# Editing a minibinder against an O-methyltransferase

The target is an O-methyltransferase from Bacillota, possibly a single domain of the full protein.

Target sequence: MWEQLPERAVRYARAQLTYPLPLLREIEEQAKAQKVPIVPPEVAAFLCTLVRLVRPQQVLEIGCGAAFSTLWMAAALPPGARLYGLDRDYNRSLMSNANIRLAGRQDKITIEQKDATSEDGKAAIRARAPYDFIFIDCEKRVYPELWGLCSELTRPGGIIVADNVLFRGLVGEGAAAGRNSRGVAALQEFLDLARNDVRYTSQIIPLGDGLLVAIKEDTHG

Starting minibinder: SADFINFDLYPDDDEAFEEVMEKVAWMLDESGSPEMEALYNNSEEYSARELAEKFEAIHDSLN

A model of the two together, with the target as the first chain:
Amino acid sequence: MWEQLPERAVRYARAQLTYPLPLLREIEEQAKAQKVPIVPPEVAAFLCTLVRLVRPQQVLEIGCGAAFSTLWMAAALPPGARLYGLDRDYNRSLMSNANIRLAGRQDKITIEQKDATSEDGKAAIRARAPYDFIFIDCEKRVYPELWGLCSELTRPGGIIVADNVLFRGLVGEGAAAGRNSRGVAALQEFLDLARNDVRYTSQIIPLGDGLLVAIKEDTHG
Amino acid sequence: SADFINFDLYPDDDEAFEEVMEKVAWMLDESGSPEMEALYNNSEEYSARELAEKFEAIHDSLN
């Protein structure tokens, strides 16, 4: 029995998506031309749906790229909400900030060039905590460290979402081998940390290259 | 062509390799090119910089 949808069904579902800004189509083309990876539009739309459900006032994004997912999420932010983003890559931080300005969203979104695992990056993240919604989309090797940081800074009832957690299925093949082994092992550790953290209810959504969605339970609810 | 990965952020070749492989995987999902698939499957024989050069050459030939 096939476990995957046929391509035409996936294409039909993707075609039903409504982009909240025309600029997002232009960002897709820019990112492709400049070889800057972006999430598939169905992943971006799902993040937008989660934002509408959570209604976050404080959002953290680690790994901003071209601001594609950033602007999808921002379109659903409630009044007064803020999104703080970090990207350690200088050119990506310039690209994302230019796109934020073109979208007219500098009032809600701040993106800084910082490494989230550096002392400076951690200080900036802690200064704006707690968060209702955290999106992790950076180099996979640091995901376990980011669980340690982000899980402490998420408000009860808030969520952590992490992209690319399946690494094209390699996480399911047992002990990692070869040159991708450190990244695969980091993702396996990250997923174990999330699954075993009693404060969270989590699942892996097989959308795109896998999304972890982890909800911090309310200790009084 | 512009350098699509900032190697200054990834001085460890294995770390750089992983970042290049994510871009190759992303383009493989986008295009499904036989040449890109072959690069993905034979990637471990190259340094990260060599892999990036081959990735760019294949990408440019598709456009």
């Amino acid at each position: 029995m096939w476990e995957q949808l046929p391509e035409r069904a996936v294409r039909y579902a993707r075609a039903q998506l409504t982009y909240p800004l025309p600029l997002l189509r232009e960002i897709e083309e820019q990112a492709k031309a400049q070889k800057v990876p972006i999430v598939p539009p169905e992943v971006a739309a799902f993040l937008c749906t989660l934002v509408r459900l959570v209604r976050p006032q404080q959002v953290l994004e680690i790994g901003c790229g071209a601001a594609f997912s950033t602007l999808w999420m921002a379109a659903a932010l409630p009044p007064g909400a803020r999104l703080y983003g970090l990207d350690r890559d200088y050119n990506r931080s310039l690209m994302s900030n230019a796109n934020i300005r073109l979208a007219g969203r500098q009032d809600k979104i701040t993106i800084e060039q910082k490494d989230a695992t550096s002392e400076d990056g951690k200080a900036a993240i802690r200064a704006r905590a707690p968060y209702d919604f955290i999106f992790i989309d950076c180099e996979k090797r640091v995901y376990p460290e980011l669980w340690g940081l982000c899980s402490e800074l998420t408000r009860p009832g808030g969520i952590i979402v992490a992209d690319n957690v399946l690494f094209r299925g390699l996480v399911g093949e047992g002990a990692a081998a070869g040159r991708n082994s450190r990244g695969v092992a980091a993702l396996q550790e990250f997923l174990d940390l999330a699954r075993n953290d009693v404060r969270y209810t989590s699942q892996i959504i097989p959308l795109g290259d896998g999304l972890l969605v982890a909800i911090k339970e309310d200790t009084h609810g | 062509s512009a350098d699509f990965i900032n190697f200054d952020l990834y001085p460890d070749d294995d770390e750089a390799f992983e970042e290049v492989m994510e871009k190759v995987a992303w383009m493989l999902d986008e295009s499904g090119s036989p040449e890109m698939e072959a690069l993905y499957n034979n990637s471990e024989e190259y340094s990260a910089r060599e892999l990036a050069e081959k990735f760019e050459a294949i990408h440019d030939s598709l456009n």

Nothing here was measured at the bench: the structures, and every effect on binding, are computational predictions.

## Helix 1 over the target's K35–I38 loop

Round 1 combined two edits on the binder's first helix, E15D and W26K, with the starting design as the reference. The pair scored far below it, so the reference stayed as it was. In the reference, E15 lay against the target's R141. W26 covered the target's K35, V36 and P37, and its side chain hydrogen-bonded to the backbone of I38. With both edits in place, the model could no longer settle on a position for the binder. A likely reason is that lysine gives up the broad aromatic surface of tryptophan and brings a positive charge close to K35. The round cannot say how much E15D contributed.

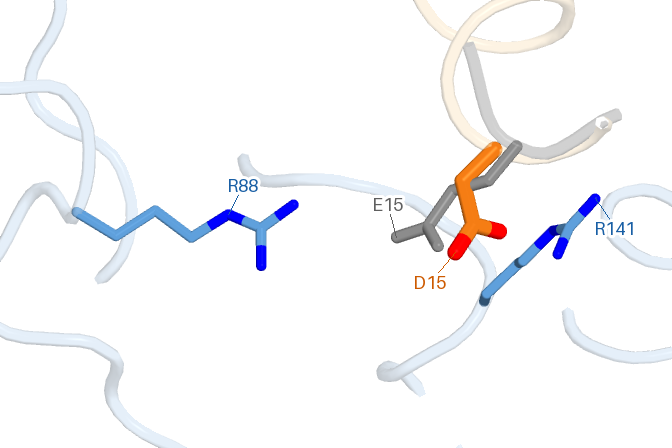
E15D modelled on the earlier design's pose, with the old side chain in gray, the new one in orange, and the target's R88 and R141 in blue. Each close-up shows one of several predicted models, with close polar atoms joined by dashes; the text follows the consensus of the predictions, so the two can differ.

## Helix 1 beside K140, R168 and N180

Round 2 changed two neighbors on the same helix, M21E and E22H. Computed binding went up, and both edits were carried into the new reference. M21 had only grazed the target's N180, whereas E21 formed a salt bridge with R168 and a hydrogen bond to N180. E22 had paired with the target's K140; H22 let that go and rested on P37 instead. Elsewhere, W26 also came to cover K32, while the binder's E19 ended up near the target's E139, a pairing of like charges. The gain plausibly reflects a negative side chain replacing a neutral one opposite R168, though the two edits were not tested apart.

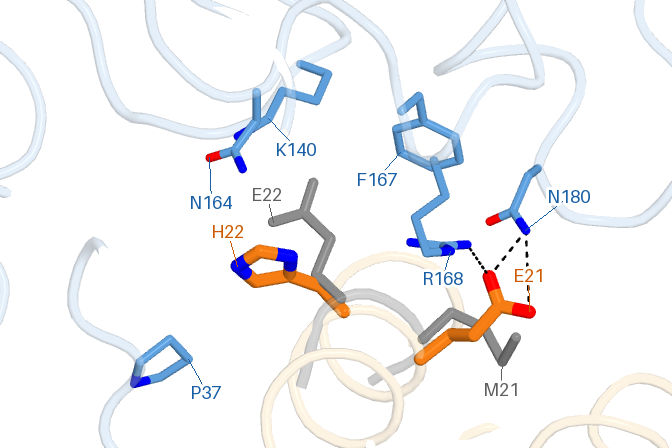
M21E and E22H, shown with the target's P37, K140, N164, F167, R168 and N180.

Round 3 brought together A2P in the N-terminal loop and E15D and K23Y on helix 1. This combination was favored by the calculation, and all three edits joined the reference. Position 2 had no steady contact with the target before or after. E15 had been paired with R141; the shorter D15 formed salt bridges with both R141 and R182. K23 had hydrogen-bonded to the backbone of K35 and leaned on P37. Y23 covered both K35 and P37 and added a hydrogen bond to R92. Around them, E18 now lay against F167, E56 formed a salt bridge with K35, and E19 was no longer crowded by E139. An uncharged aromatic probably sits more easily than lysine among the target's basic K35 and R92, but the credit belongs to the set.

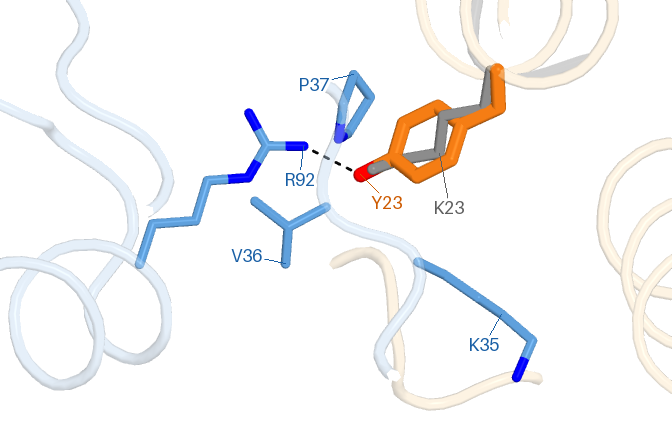
K23Y, shown with the target's K35, V36, P37 and R92.

Round 4 tried D3P in the N-terminal loop with E30R on helix 1. The pair was predicted to be harmful, and the reference was kept. D3 had touched the target's N91 only lightly, and P3 had no steady contact at all. E30 made no steady contact in the reference, and R30 merely brushed the target's E28, I38 and V39. W26 meanwhile lost its contact with K32. The contacts account for only part of the drop; swapping a negative charge for a positive one near a lysine-rich stretch may also have counted.

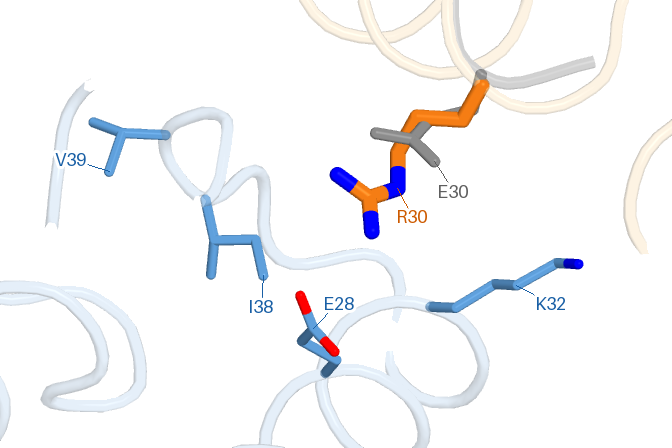
E30R, shown with the target's E28, K32, I38 and V39.

Round 5 paired E21M, which restored the starting residue, with W26Y. The result scored far below the reference, which therefore did not change. E21 lost its salt bridge with R168 and its hydrogen bond to N180, leaving M21 with a light touch on N180. W26 had covered K32, K35, V36 and P37, while Y26 reached only I38. Tyrosine is aromatic too, but smaller, and it seems not to have filled the space tryptophan did. Both positions lost contacts, so the drop cannot be divided between them.

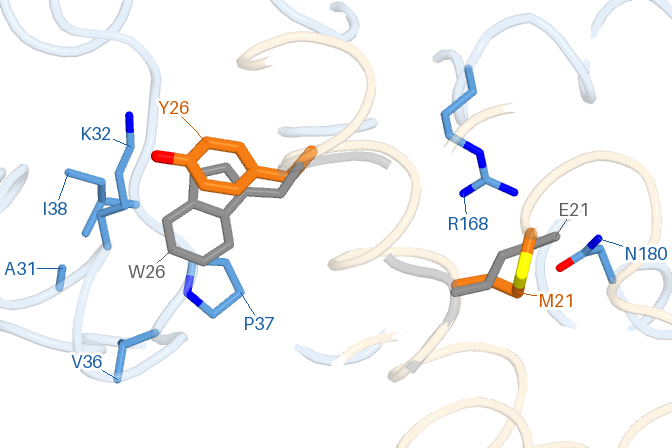
E21M and W26Y, shown with the target's A31, K32, V36, P37, I38, R168 and N180.

## The L9 loop and helix 3

Round 6 joined L9E, in the loop before helix 1, to F55A on helix 3. Computed binding went down sharply, and neither edit was kept. L9 had used its backbone to hydrogen-bond to the target's R88, while its side chain lay against R88 and D89. F55 had covered K35. After the edits, the predicted position of the binder was too uncertain to read any contacts from it. One plausible contribution is the loss of F55's aromatic ring over K35, since alanine offers very little surface in its place.

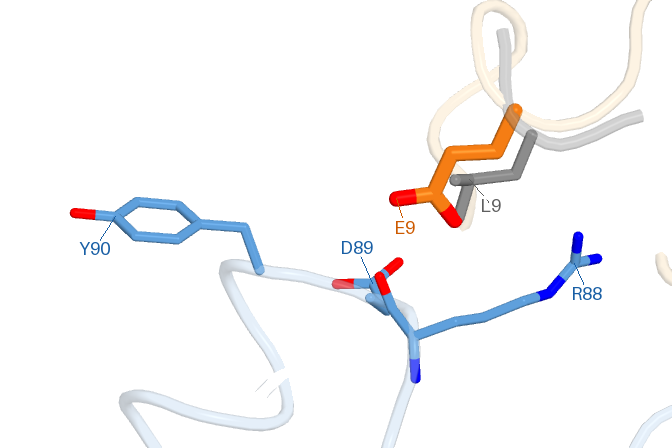
L9E modelled on the earlier design's pose, with the target's R88, D89 and Y90.

Round 7 set three edits together: L9M in the loop, D14S on helix 1 and E56K on helix 3. The trio was strongly disfavored by the calculation, and the reference stood. L9 held R88 and D89 as before. D14 formed a salt bridge with the target's R179, and E56 formed one with K35. Again the model gave no dependable placement of the edited binder. Two of the edits removed a negative charge facing a basic target residue, and E56K put a positive charge opposite K35, so lost attraction and new repulsion are reasonable suspects. Whether L9M did any harm by itself is unknown.

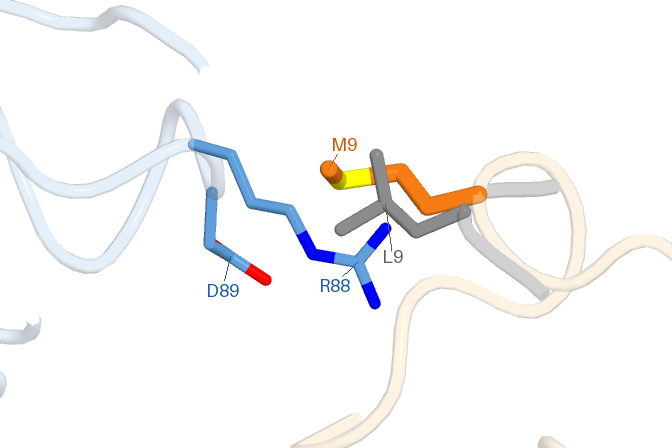
L9M modelled on the earlier design's pose, with the target's R88 and D89.

## Helix 2 at R168

Round 8 made Y40L on helix 2 and R49E on helix 3. The pair scored above the reference and replaced it. Y40 had both hydrogen-bonded to and lain against the target's R168; L40 kept the packing but not the hydrogen bond. Position 49 had no steady contact with either residue, and L9 lost its packing on R88 while keeping its hold on D89. On paper this interface has fewer contacts than the one before, so the listed contacts do not explain the improvement.

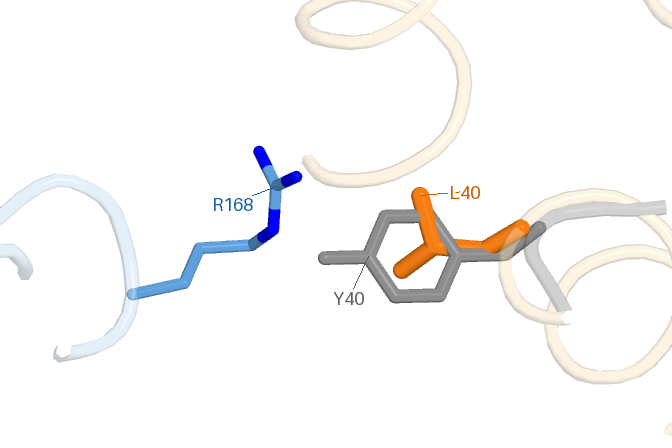
Y40L, shown with the target's R168.

## The N-terminal loop and the acids facing R179

Round 9 tested L9Y together with E44H on helix 2. It scored below the reference, which was retained. Y9 did well on contacts alone: it kept the backbone hydrogen bond to R88, lay against R88 and D89, and gained a side-chain hydrogen bond to the backbone of Y90. E44, however, had hydrogen-bonded to the backbone of R179 and packed on that residue, whereas H44 only skimmed it. D14 also lost its packing on R179. Weaker contact around R179 may have outweighed what Y9 gained.

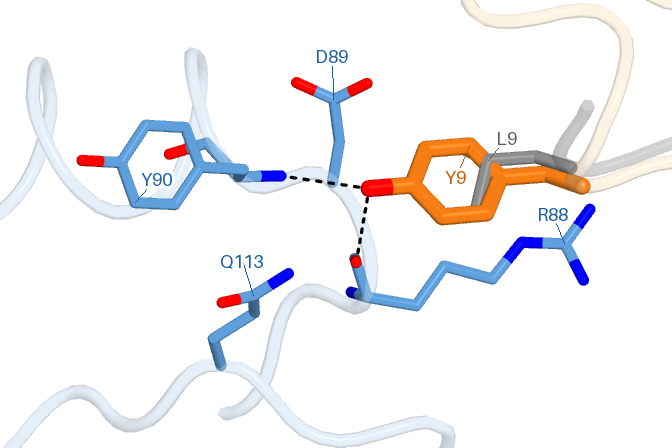
L9Y, shown with the target's R88, D89, Y90 and Q113.

Round 10 coupled F4Y in the N-terminal loop with D14S on helix 1. The combination was predicted to be very harmful, and the reference was left alone. Y4 covered K35 just as F4 had. D14 had formed salt bridges with R179 and R182, and S14 kept only a slight touch on R182. There was some compensation, with L9 packing on R88, M27 on K32, and E44 forming a salt bridge with R179, but E56 lost its salt bridge with K35. Serine carries no charge to offer the two arginines, which probably accounts for part of the fall.

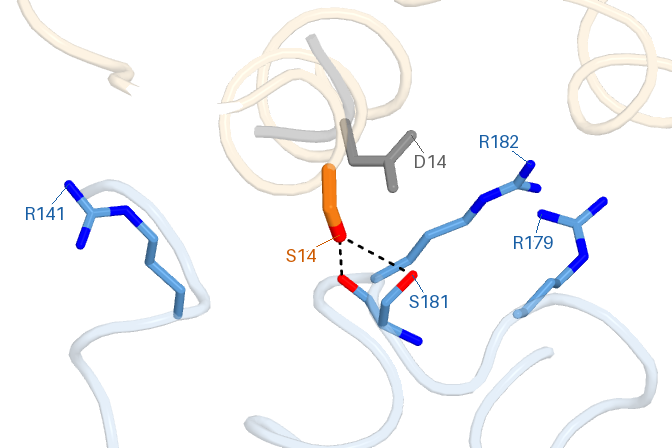
D14S, shown with the target's R141, R179, S181 and R182.

Round 11 altered both ends of the binder with N6L and N63W. Computed binding fell a long way, and the reference was unchanged. N6 had made only slight contact with the target's D89, and N63 had rested on K32. Neither replacement could be placed reliably. Such modest contacts in the reference do not explain so large a loss.

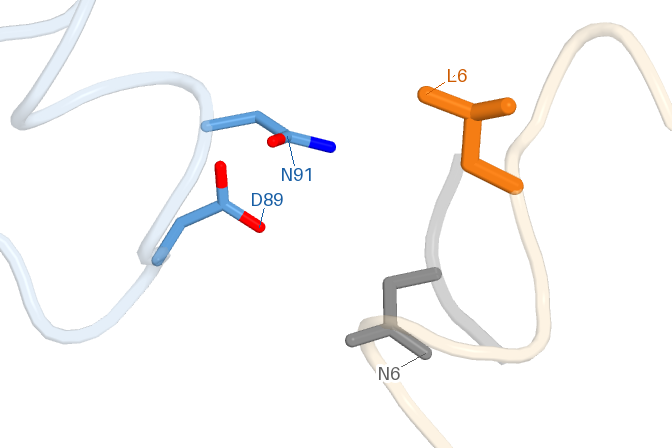
N6L, shown with the target's D89 and N91.

Round 12 combined L9Q with two helix 1 edits, F17Y and E19D. The set was disfavored by the calculation, and none of it was carried forward. Q9 packed on R88 but lost both the backbone hydrogen bond to that residue and the contact with D89. Y17 lay against R179 as F17 had. E19 had formed a salt bridge with the target's R92, while D19 sat near E139, where like charges repel. H59 gained contact with A33, but D14 lost its packing on R179 and E18 its packing on F167. Trading an attractive charge pair for a repulsive one at position 19 is a likely contributor, alongside the weaker hold at position 9.

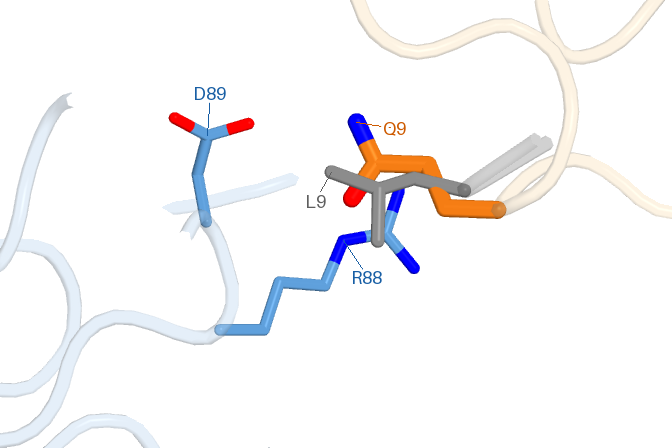
L9Q, shown with the target's R88 and D89.

## W26, L9 and the acids on helices 1 and 3

Round 13 put Y10N, in the loop, with W26Y. It scored far below the reference, which remained in place. Y10 had barely met R88, but W26 spread across the target's A31, K32, K35, V36 and P37. The edited binder had no trustworthy predicted position. The smaller ring at position 26 is the more obvious suspect, given how much W26 covered, though Y10N was never separated from it.

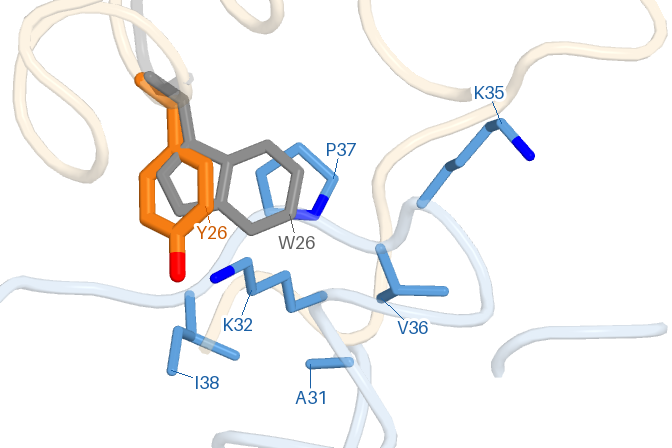
W26Y modelled on the earlier design's pose, with the target's A31, K32, K35, V36, P37 and I38.

Round 14 matched F4Y with L9Q. This was predicted to be strongly harmful, and the reference held. Y4 still covered K35, and position 9 kept its backbone hydrogen bond to R88, but Q9 lost the packing on D89 and E56 lost its salt bridge with K35. These are small changes beside a large drop, so the contacts explain it only in part.

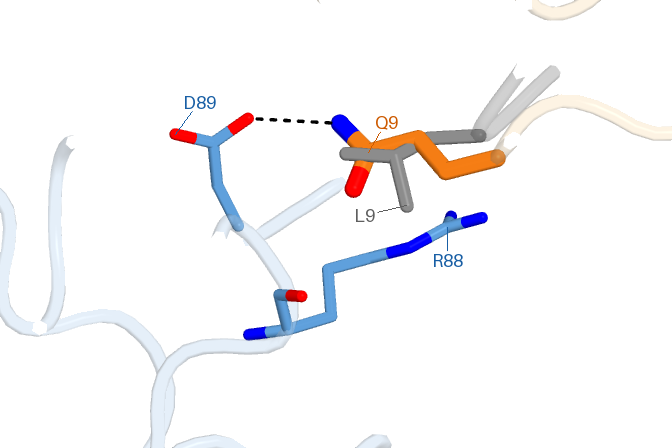
L9Q, shown with the target's R88 and D89.

Round 15 changed three acids at once: E21A and D29N on helix 1, and E56R on helix 3. Computed binding dropped steeply, and the reference was not replaced. E21 had bridged to R168 and hydrogen-bonded to N180, E56 had packed on and bridged to K35, and D29 had only brushed R14. No reliable placement came out of the calculation. All three edits took negative charge away from a basic surface, and E56R set a positive side chain where an acid had faced K35, which probably weakened the attraction.

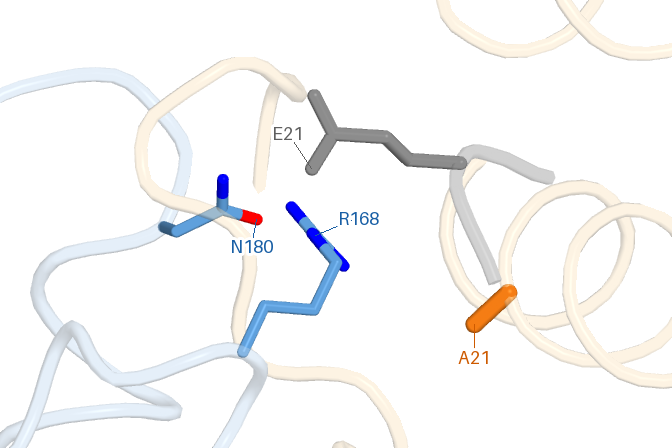
E21A modelled on the earlier design's pose, with the target's R168 and N180.

## The finished interface

The best design overall was the reference set in round 8, carrying A2P, E15D, M21E, E22H, K23Y, Y40L and R49E. It scored far above the starting design, and its predicted interface was a confident one.

Final minibinder: SPDFINFDLYPDDDDAFEEVEHYVAWMLDESGSPEMEALLNNSEEYSAEELAEKFEAIHDSLN

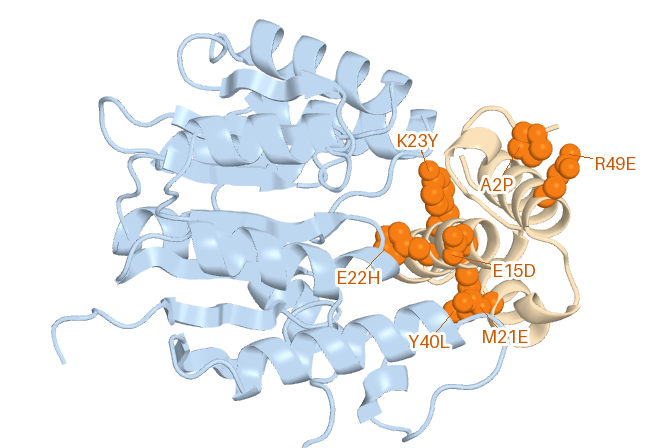
The whole final complex, with the target in pale blue, the binder in pale orange, and the side chains that differ from the start as orange spheres.

## What this target wants from a binder

The target's surface here is strongly basic, and the predictions favor meeting it with acids. In the final model, D12 to D15 face R141, R179 and R182, E21 faces R168, E19 faces R92, and E56 and D60 face K35. Rounds that removed the charge at positions 14, 21 or 56 all scored far lower, though always with other edits present; D12, D13 and D60 were never tested. Lysine or arginine at position 56 is best avoided. Length may matter too: aspartate served well at 15 within a favorable set, while at 19 it lost the pairing with R92.

The A31–P37 stretch favors a large aromatic. W26 fills that role, and both lysine and tyrosine there accompanied large drops. Y23 suits the space between K35, P37 and R92, and F55 over K35 looks worth keeping. F4Y preserved its own packing but appeared only in losing pairs, so phenylalanine is the safer choice.

At position 9, leucine is the cautious pick: glutamate, methionine, tyrosine and glutamine all came in lower-scoring sets, even where contacts survived. Leucine at 40 is favored for reasons the contacts do not show. Finally, contact count alone is a poor guide, since H22 gave up K140 and L40 gave up a hydrogen bond, both in rounds that improved the prediction.